# Substitutions in a nanobody against acyl carrier protein

Target, acyl carrier protein from Gammaproteobacteria: MNTRKNEIERRICELLASYLESSNHPELEAHGEITGDTNLASDFTLDSFQIMEFMMEIEESFDILIDVNSLSNSHTVSDLAEIVISSLDDTAG

Starting nanobody, numbered sequentially along the chain: QVQLVESGGGLVQAGGSLRLSCAASGIDVEDFLVAWYRQDPGKQRALVARIFDPKFTRYDDSVKGRFTISRDNAKNTVHLQMNSLKPEDTAVYYCNAVDINLESDYWGQGTQVTVSS

This is the structural model for those sequences.
């Protein structure tokens, strides 16, 4: 039963596509699809500032506060979805 | 060396206001993710508010509409304006700054906020 994670990954994929479109990122047109396996740094060559900026957009979209210590190892949409799930569980209390 | 120094805490009656300040030295706050955390006795620190680049501010649901985080780059200081304070806001408040490359973080010593009913 991975329905919750799959839904969160889908929302993150939509946010990433929107972020890349709004910033006119040069690799967006060349890249096929955004999936849970997509790596922000290697697939779109995002630097640390852009990755942090995207993480803040995730926080706003899900209305959560992400533990910044968990960001140091996050590279894929799937990894980010796990972080979002952890934050939602902490915030729901 | 990096230092974060919190100030502005104290005792206030419920419904009152306080303004916390986090003065930084050794770093430029504009290059950092800066946050306020609070810690209740016997509990872990909880994120209260965070600012990154002036357009990205986030708040815990319990303080939305009452607290405002802001940044003064000229004074290298981050503020937390706390209005409509409640006894539940009683805690030690800590300033936290994280490098945008996520390689290091820094904490202040904390400032006590006590809200009496």
């Amino acid at each position: 039963m991975n329905t919750r994670k799959n839904e969160i990954e889908r929302r993150i994929c939509e946010l990433l596509a929107s972020y890349l479109e709004s910033s006119n990122h040069p690799e967006l047109e060349a890249h096929g699809e955004i999936t849970g396996d997509t790596n922000l740094a290697s697939d779109f060559t995002l630097d640390s500032f852009q990755i942090m900026e995207f993480m803040m957009e995730i926080e706003e979209s899900f209305d959560i506060l992400i533990d910044v210590n968990s960001l140091s190892n996050s590279h894929t949409v799937s990894d980010l979805a796990e972080i979002v799930i952890s934050s939602l569980d902490d915030t729901a209390g | 060396q990096v230092q974060l120094v919190e100030s502005g805490g104290g005792l206030v009656q419920a419904g009152g206001s306080l303004r916390l300040s986090c003065a930084a030295s050794g770093i430029d706050v504009e290059d950092f993710l800066v946050a306020w955390y609070r810690q209740d006795p016997g509990k872990q620190r909880a994120l209260v508010a965070r600012i990154f680049d002036p357009k990205f501010t986030r708040y815990d649901d319990s303080v939305k509409g009452r607290f405002t985080i802001s940044r003064d780059n000229a004074k290298n200081t981050v503020h937390l304006q706390m209005n409509s304070l409640k006894p539940e806001d009683t805690a030690v408040y800590y300033c936290n700054a994280v490098d945008i490359n996520l390689e290091s973080d820094y904490w202040g010593q904390g400032t006590q906020v006590t809200v009496s009913s």

All structures and binding effects described here were predicted by computation, and none was measured.

1. The first variant combined Leu33→Ser in CDR1 with Arg50→Asn and Tyr59→Ser in CDR2. The starting nanobody could not be placed reliably on the target, so its contacts were unknown. The modelled interaction got weaker, and no clear binding mode emerged to explain why.

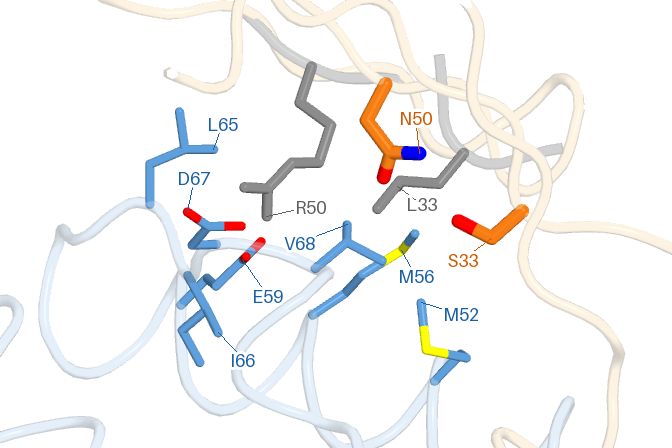
Arg50→Asn and Leu33→Ser, with old side chains gray, new ones orange, and target residues, including Met52, Met56, Glu59 and Val68, blue. These views use one predicted model apiece and draw its polar contacts as dashes; the text follows the consensus of the predictions, so the two can differ.

2. Arg50→Met was tried alone on the starting design, still the current lead. It was predicted to diminish binding. The substitution removed a positive charge, which may matter against this acidic target, but the placement remained uncertain.

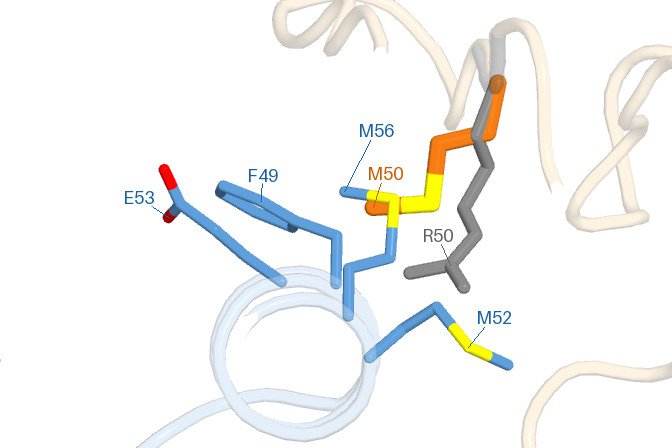
Arg50→Met with target Phe49, Met52, Glu53 and Met56, the old binder overlaid on the new pose.

3. Asn96→Thr, Asn101→His and Asp105→Thr changed CDR3 residues with no known partners. Predicted binding stayed about the same, and the current lead was kept. This variant did settle onto the target, with His101 against target Ser48, Thr105 grazing target Asn69 and Thr96 making no lasting contact.

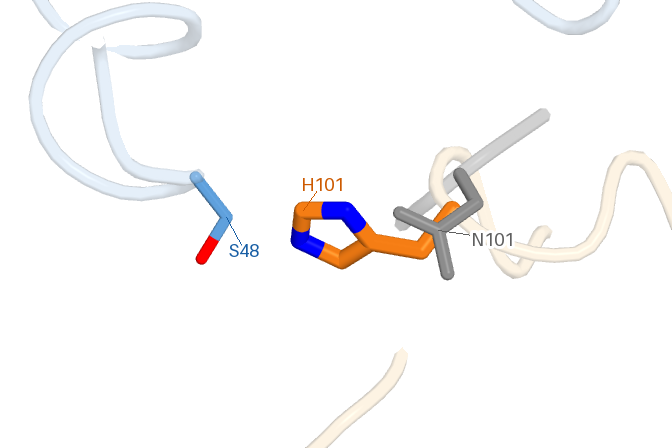
Asn101→His with target Ser48, the old binder overlaid on the new pose.

4. Arg50→Pro, Arg58→Glu and Tyr59→Gly altered CDR2, whose contacts were still undefined. The variant came out behind in the prediction and had no reliable placement. Added negative charge probably suited the target poorly, and proline and glycine may have unsettled the nanobody's strands.

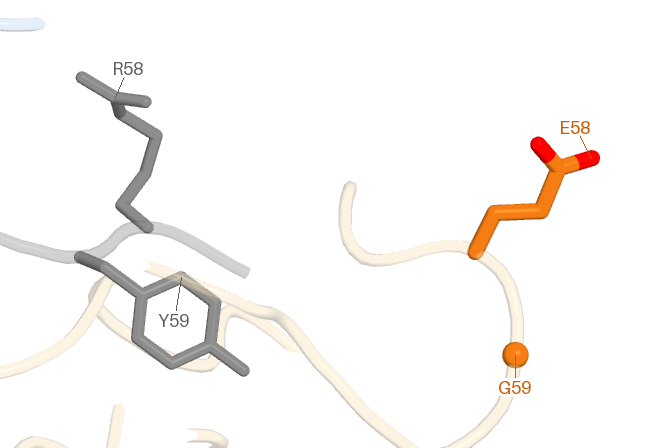
Arg58→Glu and Tyr59→Gly, the old binder overlaid on the new pose, with no target residue near enough to draw.

5. Leu33→Val, Phe56→Ser and Arg58→Thr shortened side chains in CDR1 and CDR2. Together they were expected to hurt binding. Loss of nonpolar surface was a possible cause, but there were no dependable contacts to confirm it.

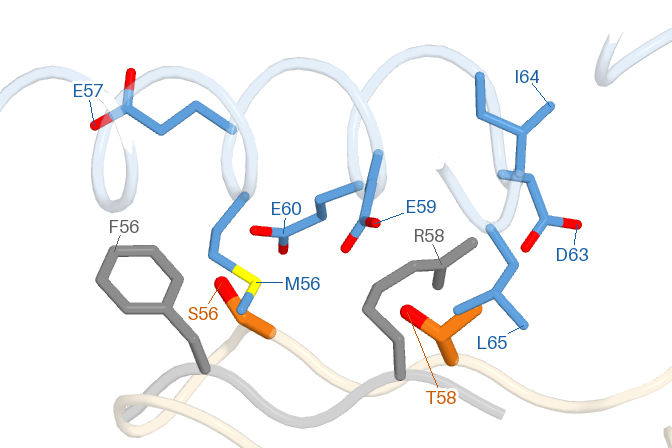
Arg58→Thr and Phe56→Ser with target residues including Met56, Glu57, Asp63 and Leu65.

6. Arg50→Ile put a branched hydrocarbon in place of the CDR2 arginine. The result was expected to be a weaker binder, and its position stayed unresolved. As with methionine, a nonpolar side chain seemed a poor replacement here.

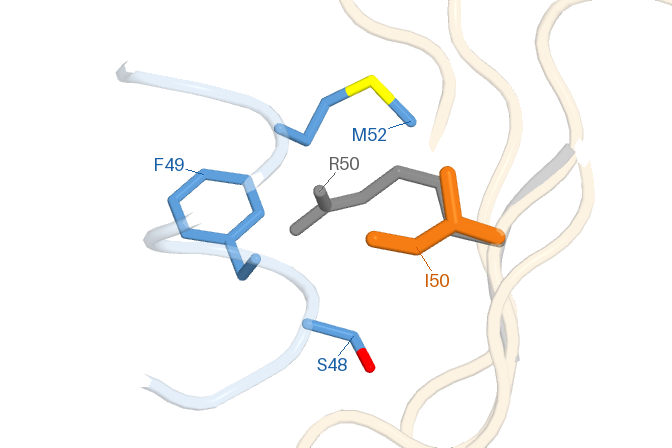
Arg50→Ile with target Ser48, Phe49 and Met52, the old binder overlaid on the new pose.

7. Ile100→Pro changed a single CDR3 residue whose contacts were unknown. The modelled interaction got much stronger, and this variant became the current lead. The nanobody now took a defined position, with Pro100 resting on target Ser48, Phe49 and Met52. Proline restricts the backbone, so it may have held CDR3 in a suitable shape while presenting a compact nonpolar ring to this helical patch.

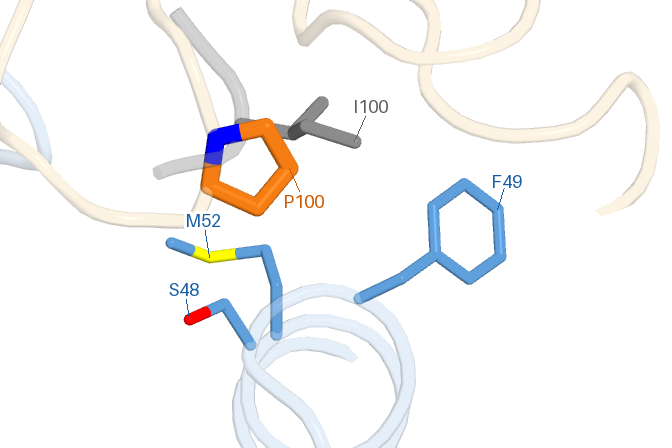
Ile100→Pro with target Ser48, Phe49 and Met52.

8. Asp28→Ile, Phe56→Tyr and Glu103→Leu were added to the Pro100 lead. Phe56 had lain against target Glu53, Met56, Glu57 and Glu60, while the others had no steady partner. The variant came out far behind in the prediction. Tyr56 hydrogen-bonded to target Glu57 but left Glu60, Leu103 reached target Leu71, and Ile28 found no partner. Binder Arg50 lost its packing against target Met56, and Pro100 lost target Ser48 and Phe49, suggesting that the interface had shifted.

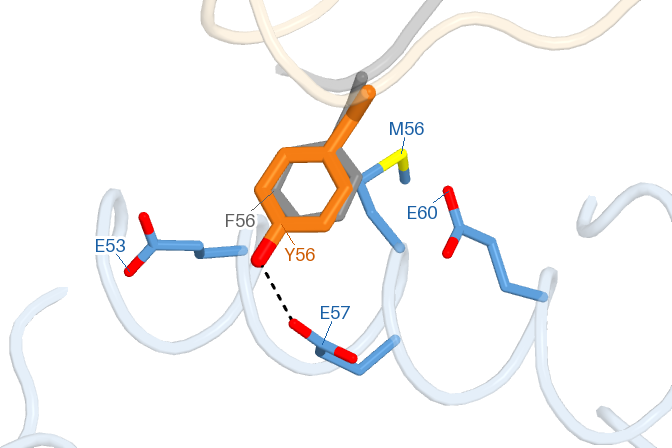
Phe56→Tyr with target Glu53, Met56, Glu57 and Glu60.

9. Glu103→Leu was then tested alone, replacing a CDR3 glutamate with no stable target contact. It was predicted to diminish binding sharply. Leu103 settled against target Leu71 and Ser72, while binder Leu102 lost its contact with Leu71. The new leucine may have displaced its neighbor and distorted the loop, so a new contact need not be a net gain.

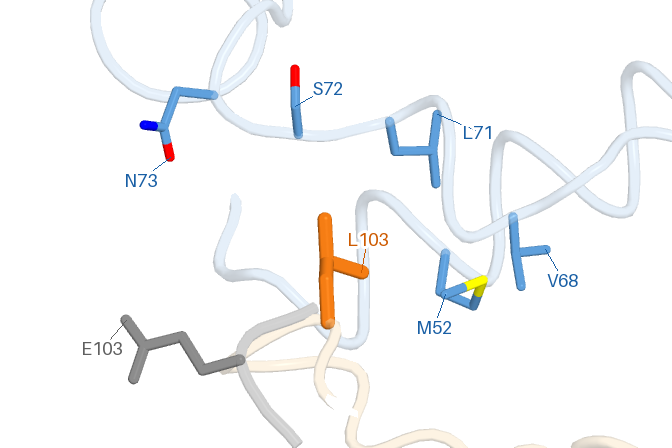
Glu103→Leu with target residues including Leu71, Ser72 and Asn73.

10. Leu33→Val, Arg50→Ile and Leu102→Met came next. Leu33 had touched target Met52 and Val68, Arg50 had met target Met56 and formed a salt bridge with Glu59, and Leu102 had lain along target Leu71, Ser72 and Asn73. The modelled interaction got much weaker, and the defined placement disappeared. Losing the salt bridge was a plausible contributor, though the effects could not be separated.

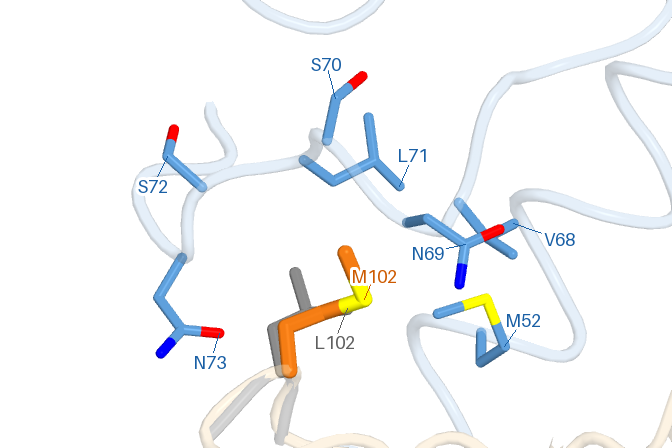
Leu102→Met with target residues including Val68, Leu71, Ser72 and Asn73, the variant overlaid on the earlier pose.

11. Asp31→Tyr, Phe52→Glu and Phe56→Tyr were combined. Asp31 had only brushed target Phe49, Phe52 had covered target Phe49, Met52, Glu53 and Met56, and Phe56 had sat farther along that helix. This was expected to be a far weaker binder, and it could not be positioned reliably. Glutamate at binder position 52 would put a charge against nonpolar side chains and near target Glu53, a likely penalty.

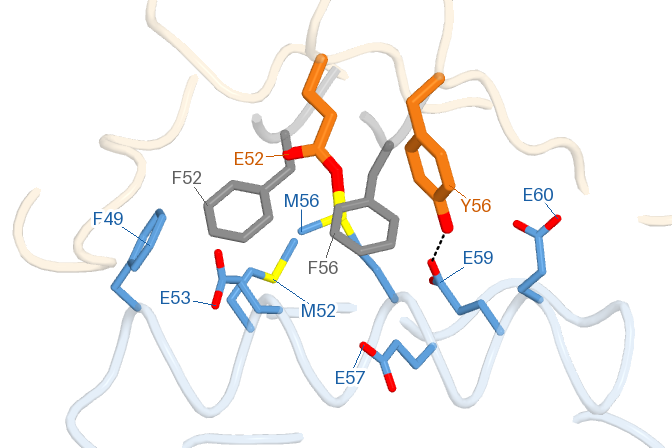
Phe56→Tyr and Phe52→Glu with target residues including Phe49, Met52, Glu53 and Met56.

12. Phe52→Leu was joined by Asn101→Ala and Leu102→Thr. Phe52 had covered the patch around target Met52, Asn101 had made a backbone hydrogen bond to target Asn73, and Leu102 had touched the target's Leu71 loop. The set was expected to hurt binding. Leu52 kept the same partners, but Ala101 merely grazed target Ser48 and Thr102 made no steady contact. New links from binder Arg58 to target Glu60 and from binder Glu103 to the backbone of target Ser72 apparently did not compensate.

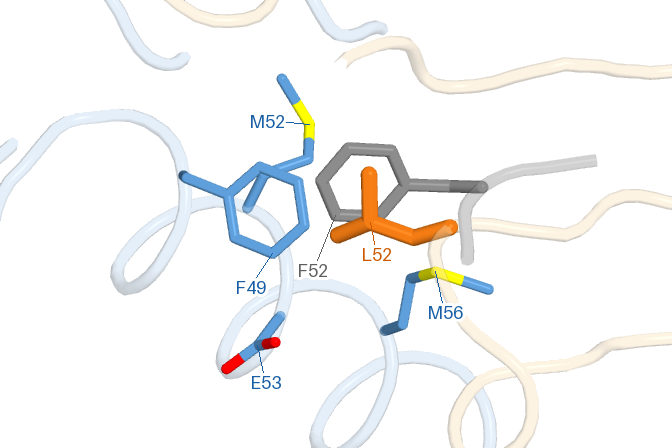
Phe52→Leu with target Phe49, Met52, Glu53 and Met56.

13. Phe56→Tyr alone added a hydroxyl to the ring lying against target Glu53, Met56, Glu57 and Glu60. The variant came out behind in the prediction. Tyr56 kept those partners and gained a hydrogen bond to target Glu57, so the contacts did not explain the decline.

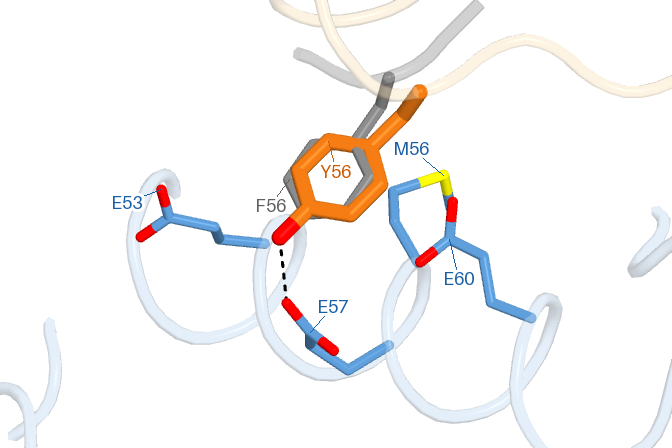
Phe56→Tyr with target Glu53, Met56, Glu57 and Glu60.

14. Phe52→Leu alone replaced the ring covering target Phe49, Met52, Glu53 and Met56. The modelled interaction got weaker. Leu52 touched the same residues, but binder Phe56 lost target Glu60. Binder Arg58 and Lys64 gained salt bridges to target Glu60 and Asp63, respectively, while binder Asp61 came close to the like charge of Asp63. The smaller leucine probably filled the patch less well and let the nanobody shift.

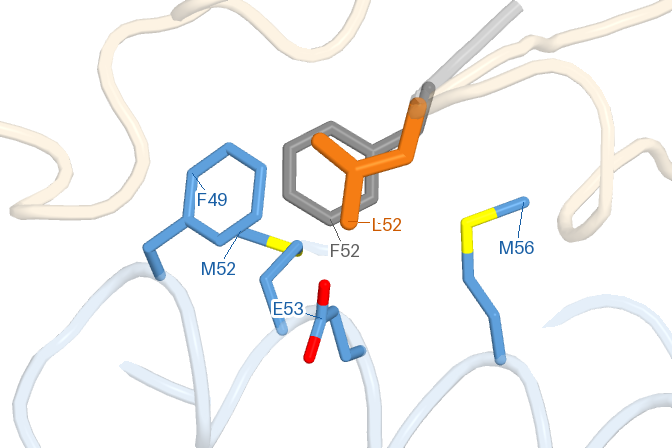
Phe52→Leu with target Phe49, Met52, Glu53 and Met56.

15. Phe56→Met, Arg58→His and Asn101→Arg were made together. Phe56 had rested on the target helix, Arg58 had touched target Leu65 and hydrogen-bonded to the backbone of Ile64, and Asn101 had bonded to target Asn73. The combination was predicted to diminish binding greatly. No dependable binding mode remained, perhaps because separate parts of the interface were disturbed at once.

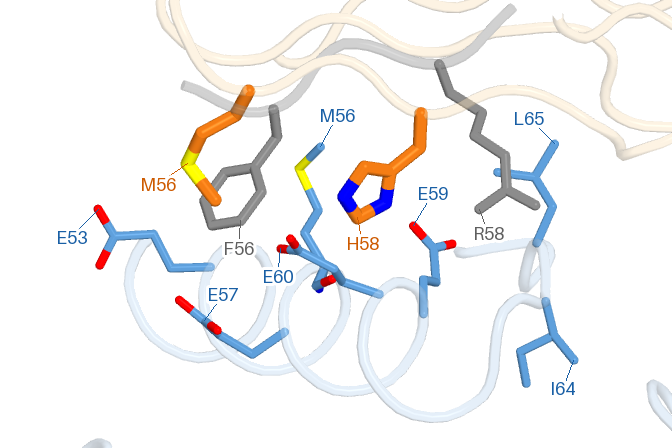
Arg58→His and Phe56→Met with target residues including Met56, Glu57, Ile64 and Leu65.

16. Asn101→Ile changed only the residue with the backbone hydrogen bond to target Asn73. The variant fell far behind in the prediction and lost its defined placement. Even a backbone contact can depend on the side chain, and branched isoleucine beside Pro100 may have disfavored the required loop shape.

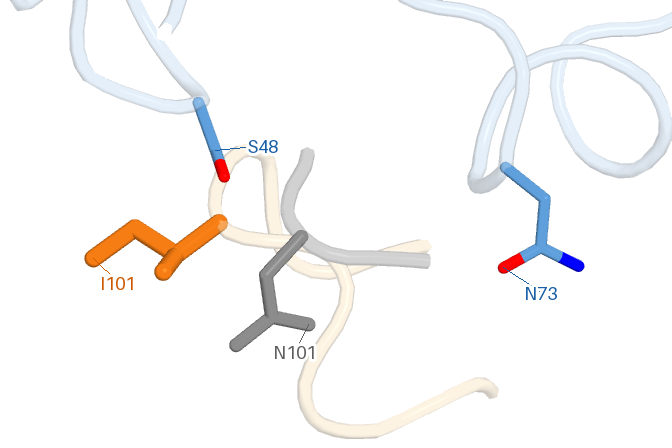
Asn101→Ile with target Ser48 and Asn73.

17. Phe56→Met, Asn96→Thr and Pro100→Thr were combined. Phe56 had lain by target Met56 and nearby glutamates, Asn96 had hydrogen-bonded to target Asn69, and Pro100 had touched target Ser48, Phe49 and Met52. The result was expected to be a much weaker binder, with no reliable placement. Removing the proline was a likely cause given variant 7, although the other substitutions may have contributed.

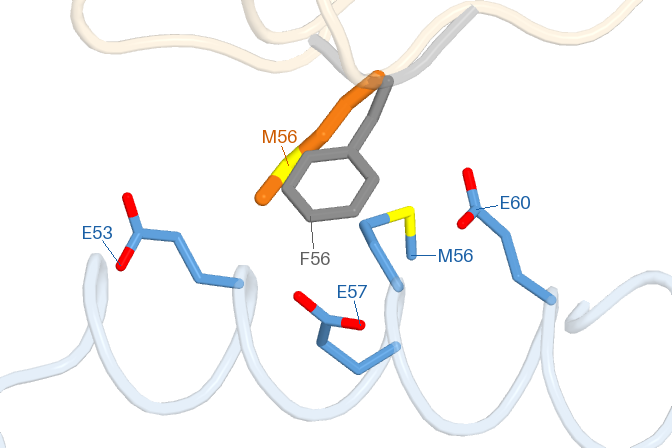
Phe56→Met with target Glu53, Met56, Glu57 and Glu60, the variant overlaid on the earlier pose.

18. Arg50→His, Phe56→Tyr and Asp105→His were made together. Arg50 had engaged target Met56 and Glu59, Phe56 had lain along the same helix, and Asp105 had hydrogen-bonded to target Asn69. The set was predicted to boost binding and became the current lead. His50 hydrogen-bonded to target Glu59 and touched Met56 and Leu65, Tyr56 bonded to target Glu57, and His105 both bonded to and rested against target Asn69. Framework Tyr37 and Leu47 gained contact with target Asp67, while binder Leu102 lost target Leu71. Since Tyr56 alone had been unfavorable, the gain probably came from one or both histidines, or from the combination.

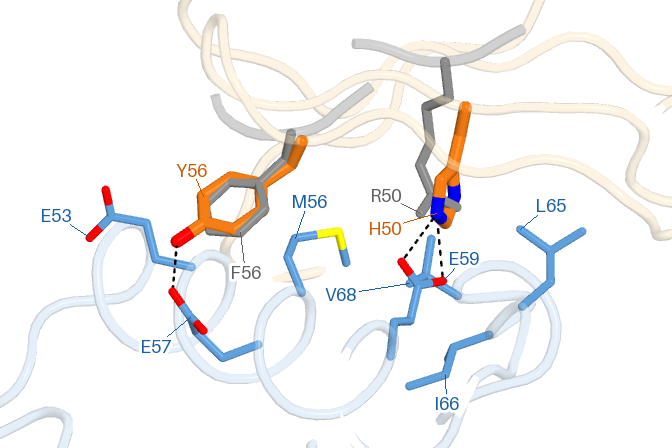
Phe56→Tyr and Arg50→His with target residues including Met56, Glu57, Glu59 and Leu65.

The best design overall was variant 18, which carried Arg50→His, Phe56→Tyr, Ile100→Pro and Asp105→His. It came out far ahead of the start in the prediction, and its interface was modelled with moderate confidence.

Final nanobody: QVQLVESGGGLVQAGGSLRLSCAASGIDVEDFLVAWYRQDPGKQRALVAHIFDPKYTRYDDSVKGRFTISRDNAKNTVHLQMNSLKPEDTAVYYCNAVDPNLESHYWGQGTQVTVSS

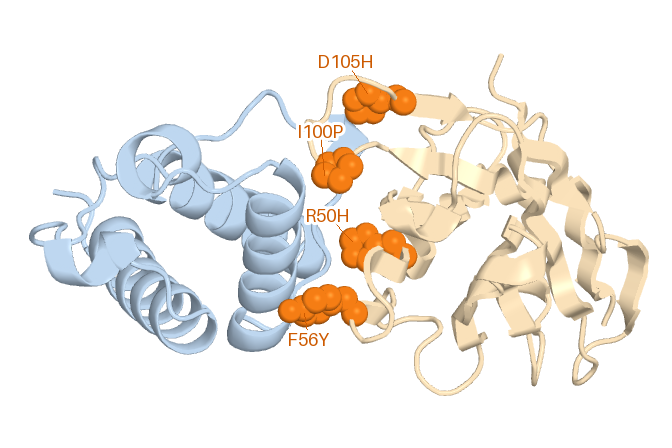
The whole final complex, with the target pale blue, the binder pale orange and side chains that differ from the start as orange spheres.

Against this target, the predictions favored nonpolar cover for the helical patch of Phe49, Met52 and Met56. Binder Pro100 gave the clearest gain, and aromatic Phe52 was preferred to leucine. An aromatic ring at binder position 56 extended that cover, although tyrosine was no improvement by itself. Binder Leu33, Val98 and Leu102 supplied aliphatic contacts around target Val68.

Around this core, the predictions favored polar partners: binder His50 for target Glu59, Arg58 and Lys64 for target Asp63, Tyr37 for target Asp67 and Asn69, and Asn96 and His105 for target Asn69. They argued against nonpolar replacements at binder position 50, isoleucine at 101 and leucine at 103. Less directly, because these came only in combinations, they also argued against glutamate at binder positions 52 and 58, facing an already acidic surface.